The starting design was an antibody Fv modelled against a largely helical surface of a DNA ligase, or possibly one domain of it. All structures and binding effects described here were computed, not measured.

Target sequence: MNRDLAYALIERRRRQILVHSILYYKLDRPLIADHVYDKWAQELIRLQTDYPDIAAHVGYHDEAFQSFTSSTGFDLPLDDPAANRVARDLLTYSERTTK

Starting design: VH: QVQLVQSGAEVKKPGSSVKVSCKASGGTFSGYLVGWVRQAPGQGLEWVGSVLPEDDEENYARKFQGRVTITADKSSNIAYMELTSLRFEDTAVYYCARFRSLNGPPESEDEDYYENVWGQGTTVTVSS VL: QSALTQPPSASGSPGQSVTISCTGTYNDIFSGNYLSWYQQHAGKVPKLMIFEASKRPSGVPDRFSGSKSGNTASLTVSGLQAEDEADYYCSSEILFLPAPVFGGGTKLTVL

Structure prediction before any mutation:
Amino acid sequence: MNRDLAYALIERRRRQILVHSILYYKLDRPLIADHVYDKWAQELIRLQTDYPDIAAHVGYHDEAFQSFTSSTGFDLPLDDPAANRVARDLLTYSERTTK
Amino acid sequence: QVQLVQSGAEVKKPGSSVKVSCKASGGTFSGYLVGWVRQAPGQGLEWVGSVLPEDDEENYARKFQGRVTITADKSSNIAYMELTSLRFEDTAVYYCARFRSLNGPPESEDEDYYENVWGQGTTVTVSS
Amino acid sequence: QSALTQPPSASGSPGQSVTISCTGTYNDIFSGNYLSWYQQHAGKVPKLMIFEASKRPSGVPDRFSGSKSGNTASLTVSGLQAEDEADYYCSSEILFLPAPVFGGGTKLTVL
């Protein structure tokens, strides 16, 4: 994999996994299917394993995601204010589009 | 080049089902997301759902969840969209399109994430 | 209600420039950089004009340009011509959802 692409995908998957972990574990309002979450989590773990030097310097919850070695986000920083704002905004958007 | 050819127009009664086909010729669906977009008369474009044929991974817009099934047959390069429990507001032109997958393999390093291949559209009319 | 808001209409005279905006309804909507612009003439299939916010497919005139800043993307049509009269849609993958969305569309009228 191209290293610039690996950097971009690691950051993208971290943001996705944190927000959806908040939706699932904290808010009990999941917005994606379990298999989608699991696929993104497994991709993130694989990318971080294959590119550990990139994973250490992404700049988005580097320490928290270093210990992300299973496909579950229960131990992630679920109290992060910015991620919680995104999760609530996404719920509002989802409620409007399902109507 | 690649062309997506869809099945013909359908006239259906409320409560029935429709299944629209989309065949790739001169190319393949492999490595691409196959998406379905609809457009009701005088309205904008609306995402219905998609399938990633490599993994048989489907995703549906929430308003269609439970009523839509999207599949793809890799060996024939034909994708299908089936919409059930049809309502009058399902009257629309339904397009299939081949999109660059966000989960696609890294071998697509040309970084060509755009999709330029749309089917001609299939008009589905729901009328009693 | 789309996550992407476009003005319902825009207009300009031949030879002028017109800019159509596409604004996300919440923060970080464009962090994935998968924003596209489509042109659709009445009765026709949508045509990709811009991908990745600012890139033009082969065959699209360079008077069509795209940009993105923060939570707003823009399509600019310079040297406006009569055939540019069409509906224009932005489309983006919402970072946190597995599928793209379309803006509501902008009807561009050439006066």
């Amino acid at each position: 994999m191209n290293r610039d692409l690996a950097y971009a995908l690691i950051e993208r998957r971290r943001r996705q996994i944190l927000v959806h972990s908040i939706l699932y574990y904290k808010l009990d309002r999941p917005l994606i299917a379990d298999h989608v979450y699991d696929k993104w989590a497994q991709e993130l773990i694989r990318l971080q394993t294959d590119y550990p030097d990139i994973a250490a310097h992404v700049g988005y919850h580097d320490e928290a995601f270093q210990s992300f070695t299973s496909s579950t986000g229960f131990d992630l920083p679920l109290d992060d204010p910015a991620a919680n704002r995104v999760a609530r905004d996404l719920l509002t958007y989802s409620e409007r589009t399902t109507k | 080049q690649v062309q997506l050819v869809q099945s013909g127009a359908e006239v259906k009664k409320p409560g029935s089902s429709v299944k629209v086909s989309c065949k790739a010729s001169g190319g393949t669906f492999s490595g691409y997301l196959v998406g379905w977009v609809r457009q009701a008369p005088g309205q904008g474009l609306e995402w219905v759902g998609s399938v990633l044929p490599e993994d048989d991974e489907e995703n549906y817009a929430r308003k269609f969840q439970g009523r839509v099934t999207i599949t793809a047959d890799k060996s024939s390069n034909i994708a299908y969209m089936e919409l059930t429990s049809l309502r009058f507001e399902d009257t629309a032109v339904y397009y299939c399109a081949r999109f660059r997958s966000l989960n696609g393999p890294p071998e697509s390093e040309d970084e060509d994430y755009y999709e330029n291949v749309w089917g001609q559209g299939t008009t589905v009319t729901v009328s009693s | 209600q789309s996550a992407l808001t476009q003005p319902p209409s825009a207009s300009g005279s031949p030879g002028q420039s017109v800019t159509i905006s596409c604004t996300g309804t919440y923060n970080d909507i464009f962090s994935g950089n998968y924003l596209s612009w489509y042109q659709q003439h009445a009765g026709k299939v949508p045509k990709l004009m811009i991908f990745e916010a600012s890139k033009r497919p082969s065959g699209v005139p360079d008077r069509f340009s795209g940009s993105k800043s923060g939570n707003t993307a823009s399509l600019t049509v310079s040297g406006l011509q009569a055939e540019d009269e069409a509906d224009y849609y932005c489309s983006s993958e919402i970072l946190f959802l597995p599928a793209p969305v379309f803006g509501g569309g902008t009807k561009l009228t050439v006066l």

Numbering runs sequentially along each chain, and binder residues are marked VH or VL. In CDR-L3, VL F96 lay against target R15, Q16, V19, V86 and L90 and made a backbone hydrogen bond to target H20. Its neighbor VL L95 touched target R12, R15 and Q16. In CDR-L1, VL Y26 rested on target D89 and Y93, and VL Y34 on target R12. The heavy chain's contacts included a salt bridge from VH D55 to target K39.

The first candidate, VL F96I, was predicted to perform worse against the target than the starting design, which stayed the running best. It could not be placed reliably on the target. A shorter, branched side chain probably could not span the surface that the ring had covered.

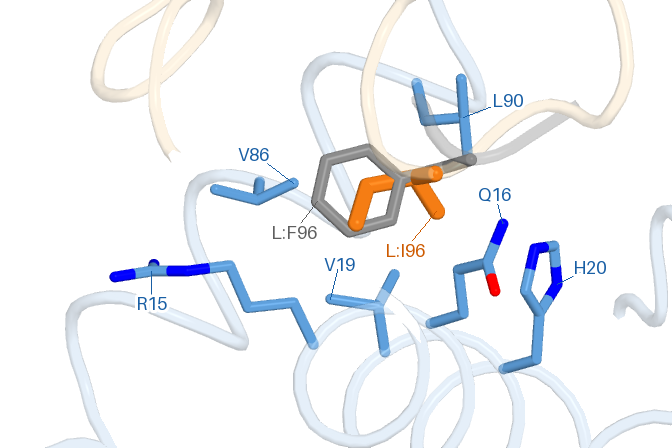
VL F96I beside target R15, Q16, V19, H20, V86 and L90, with the old side chain gray, the new one orange and target residues blue. Here and below, any dashes link polar atoms that lie close in one sampled model; a bond that most other predictions lack is treated as absent in the text.

Taken on its own, VL F96Y appeared to favor predicted binding strongly, and it became the running best. Tyrosine kept the phenylalanine's contacts, while VL E93 gained a salt bridge to target R12. The added hydroxyl had no evident hydrogen-bond partner on the target, so the local contacts did not explain the size of the gain.

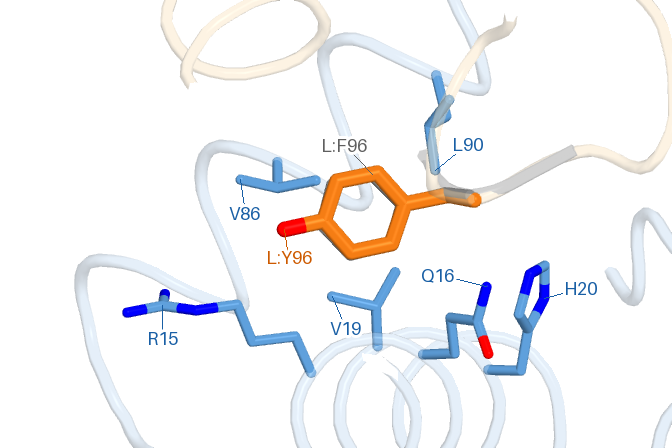
VL F96Y with target R15, Q16, V19, H20, V86 and L90.

With VL Y26H, the binder's engagement was expected to be preserved, and the running best stood. In that design, the tyrosine lay against target T92 and Y93 and hydrogen-bonded to target R96. Histidine instead touched and hydrogen-bonded to target D89, and the VL E93 salt bridge disappeared. One polar contact may have substituted for another.

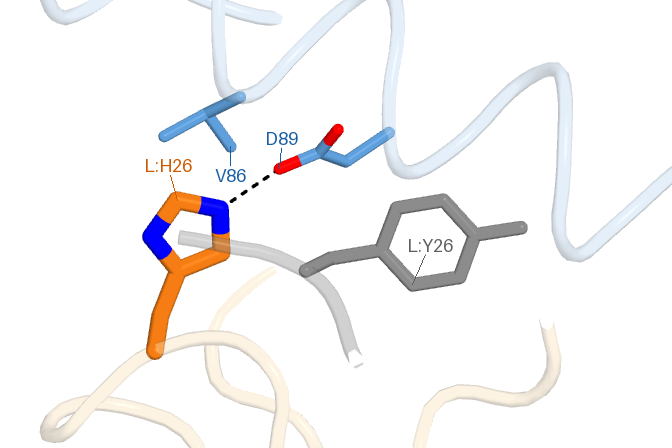
VL Y26H near target V86 and D89, with the old binder laid onto the new pose.

VL Y96D lowered predicted binding sharply and left no dependable pose. Aspartate removed the ring and probably put a charge near nonpolar target V19, V86 and L90, where shedding its water would be costly.

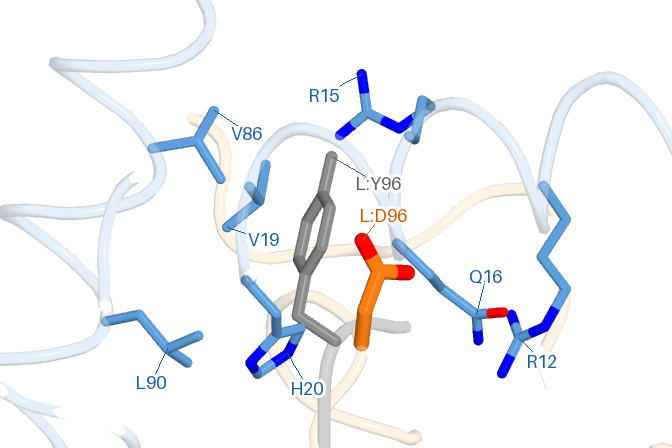
VL Y96D with target R12, R15, Q16, V19, H20, V86 and L90.

The VL Y96V candidate was predicted to perform far worse than the running best. Its placement was also uncertain. Like isoleucine, valine is nonpolar, which suggested that hydrophobicity could not replace the reach and flat face of a large ring.

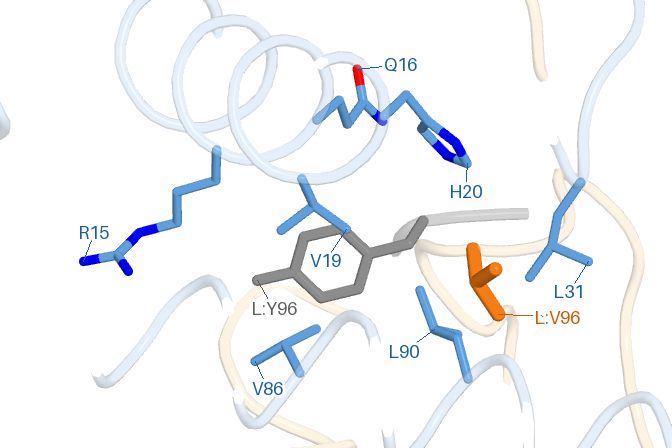
VL Y96V laid onto the earlier pose, with target R15, Q16, V19, H20, L31, V86 and L90.

By itself, VL L95S appeared to disfavor modelled binding. Serine kept the backbone hydrogen bond to target Q16 but gave up leucine's packing against target R12 and R15. Arginine's long carbon stem offers a surface for nonpolar side chains, and closer contact between VL Y34 and target R12 apparently did not make up the loss.

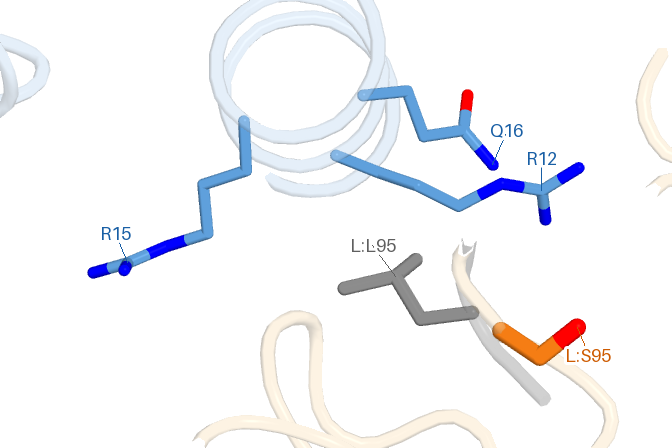
VL L95S with target R12, R15 and Q16.

Once the binder took on VL Y96H, its engagement was predicted to be impaired. Of tyrosine's partners, histidine kept only target L90, and the pose shifted. VH L102 gained contacts with target L9 and R13, and VH N103 with target R12, while VL A3 left target Y93 and VL L95 left target R15. A smaller, more polar ring seemed a poor substitute.

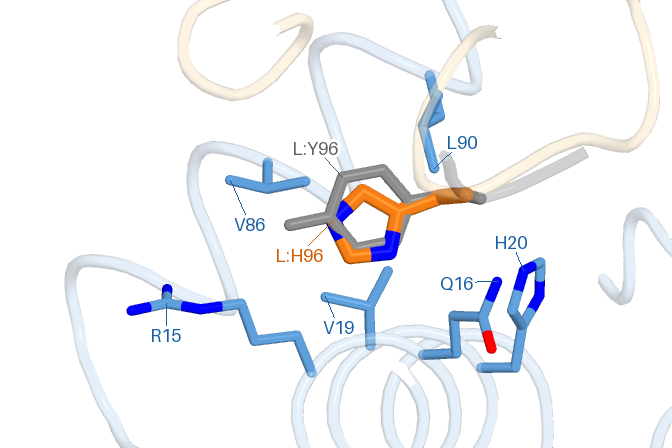
VL Y96H with target R15, Q16, V19, H20, V86 and L90.

In CDR-L3, VL E93Y kept computed binding steady and was not carried forward. The salt bridge to target R12 vanished, and tyrosine found no lasting partner. The VH D55 salt bridge, the VL Y26 hydrogen bond and the contact of VL I29 with target D89 also went. New links may have compensated: a backbone hydrogen bond from VH L102 to target R12, and a salt bridge from VL D28 to target R15.

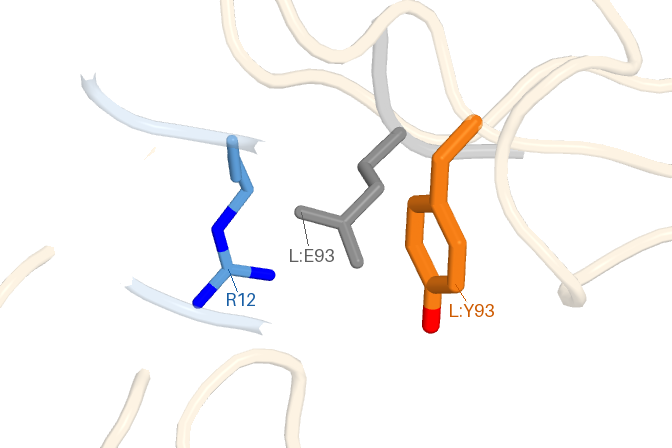
VL E93Y with target R12.

Against the target, the VL Y34L candidate fared far worse in prediction than the running best. Tyrosine had only grazed target R12, whereas leucine packed against it, as did VL E93. However, the pose shifted, separating VH R62 from target T98 and VL I29 from target D89. The tyrosine may have helped to set the binder's orientation despite its slight direct contact.

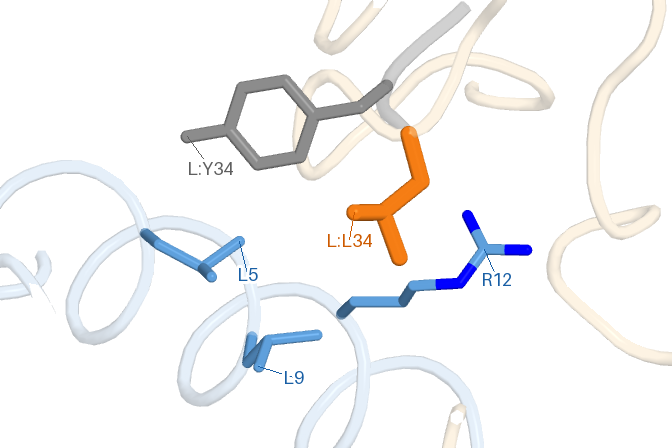
VL Y34L near target L5, L9 and R12, with the old binder laid onto the new pose.

Taken alone, VL Y26E appeared neutral for predicted binding and was not kept. Glutamate still touched target Y93 and replaced the hydrogen bond to target R96 with a salt bridge. That pairing may have offset the lost packing on target T92 and the loss of VL I29's contact with target D89.

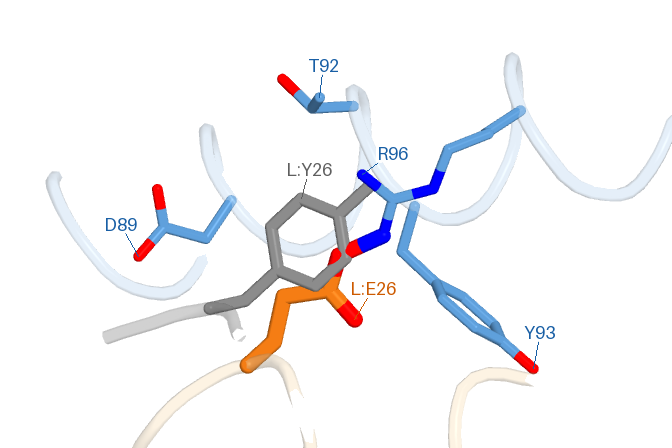
VL Y26E with target D89, T92, Y93 and R96.

With VL E93V, engagement was expected to be severely impaired. Valine made no stable target contact in place of the salt bridge to target R12. VH L102 and VH P106 reached target R12 and L5 respectively, but VL I29 lost target D89 and VL L95 lost target R15. Since tyrosine had been tolerated here, the missing salt bridge alone could not explain the drop. Valine's branching near the backbone may have disturbed the loop.

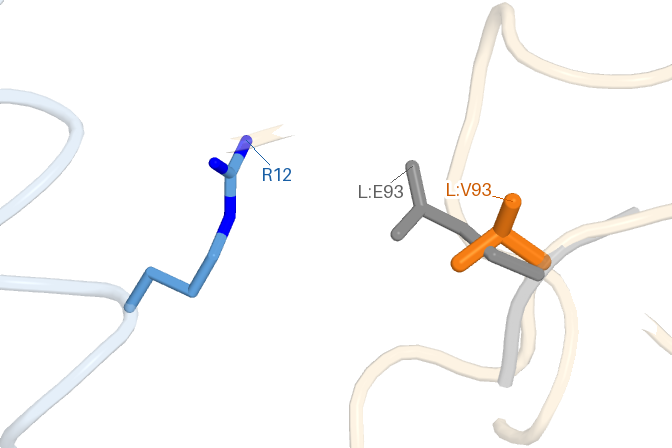
VL E93V with target R12.

The mutation VL Y26D held predicted binding about level, leaving the running best unchanged. Aspartate formed a salt bridge with target R96 but gave up the packing on target T92 and Y93, and VL L95 lost target R15. Again, a polar partner seemed able to stand in for the tyrosine's contacts.

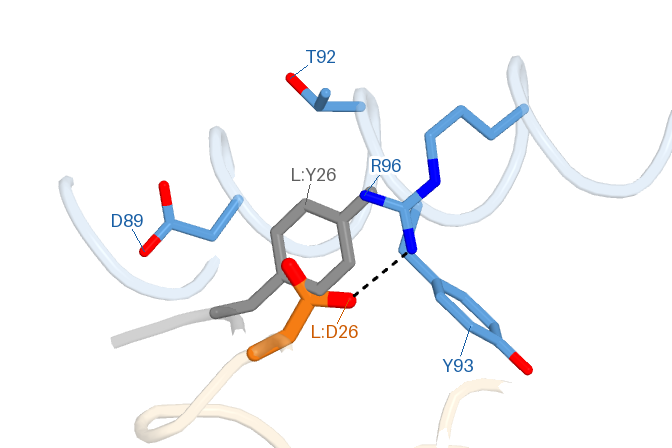
VL Y26D with target D89, T92, Y93 and R96.

The VL Y96K candidate was computed to perform far worse than the running best. No trustworthy pose emerged. Lysine has length but no flat face, and its positive charge was probably unwelcome between target R15 and the nonpolar residues nearby.

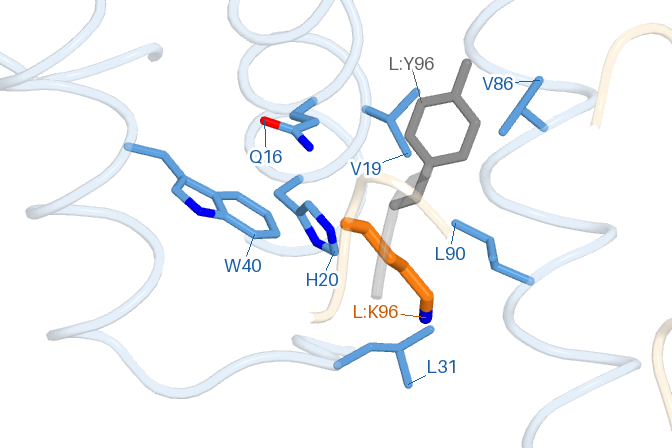
VL Y96K laid onto the earlier pose, with target Q16, V19, H20, L31, W40, V86 and L90.

On its own, VH E109F in CDR-H3 appeared to favor predicted binding, and it joined VL F96Y in the running best. Glutamate had made no lasting target contact, whereas phenylalanine settled against target L5 and L9, a nonpolar surface likely to suit a ring. VH L102 gained a backbone hydrogen bond to target R13, and VH N103 hydrogen-bonded to target R12 and Q16, although VL L97 lost target Y93. The ring may have anchored the loop.

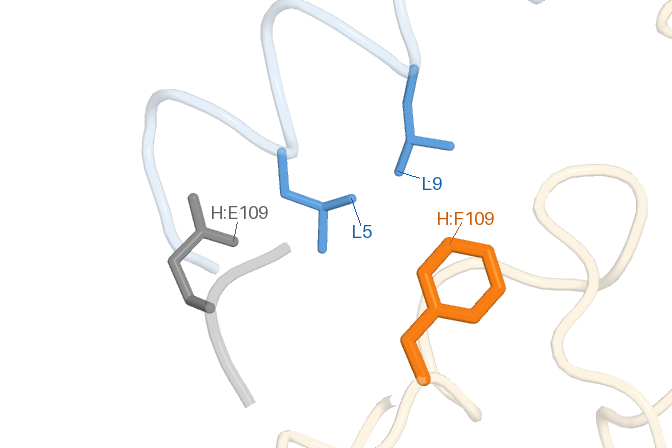
VH E109F near target L5 and L9, with the old binder laid onto the new pose.

When the binder took on VL A99I in CDR-L3, its engagement was predicted to be enhanced, making this the running best. Alanine had no steady partner on the target and isoleucine only brushed target T98, so direct contacts did not account for the gain.

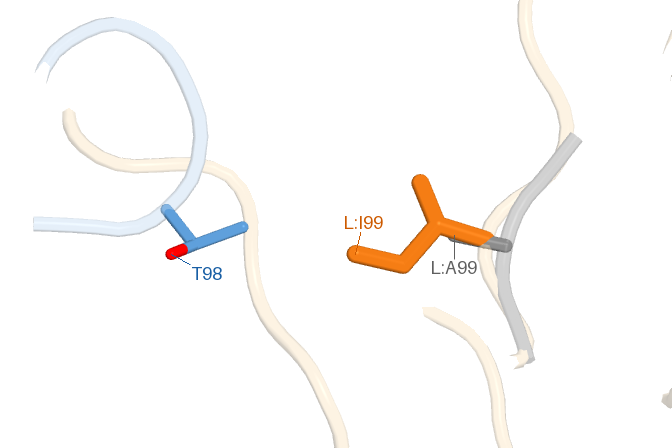
VL A99I with target T98.

The best design overall combined VL F96Y, VH E109F and VL A99I, and was predicted to bind far better than the start.

Final design: VH: QVQLVQSGAEVKKPGSSVKVSCKASGGTFSGYLVGWVRQAPGQGLEWVGSVLPEDDEENYARKFQGRVTITADKSSNIAYMELTSLRFEDTAVYYCARFRSLNGPPESFDEDYYENVWGQGTTVTVSS VL: QSALTQPPSASGSPGQSVTISCTGTYNDIFSGNYLSWYQQHAGKVPKLMIFEASKRPSGVPDRFSGSKSGNTASLTVSGLQAEDEADYYCSSEILYLPIPVFGGGTKLTVL

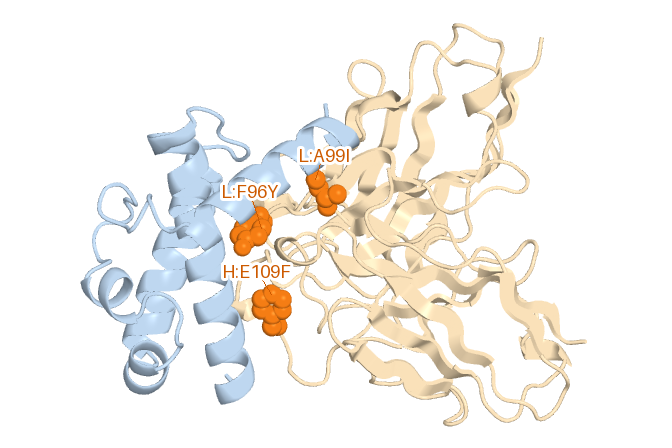
The whole final complex, with the target pale blue, the binder pale orange and the side chains that differ from the start as orange spheres.

For this target, the predictions favored a large aromatic side chain at VL 96, tyrosine above all, lying against target R15, Q16, V19, V86 and L90. Beside it, they favored leucine at VL 95 against target R12 and R15. They also preferred phenylalanine at VH 109, which still touched target L5 in the final complex, and the bulkier isoleucine over alanine at VL 99. VH L102 and VH N103 supported this interface with hydrogen bonds around target R12, R13 and Q16.

VL 26 accepted several side chains able to make a polar contact with target D89 or R96, and VL 93 accepted glutamate or tyrosine. The predictions argued against charged residues, isoleucine, valine or histidine at VL 96, serine at VL 95, valine at VL 93, and leucine in place of VL Y34.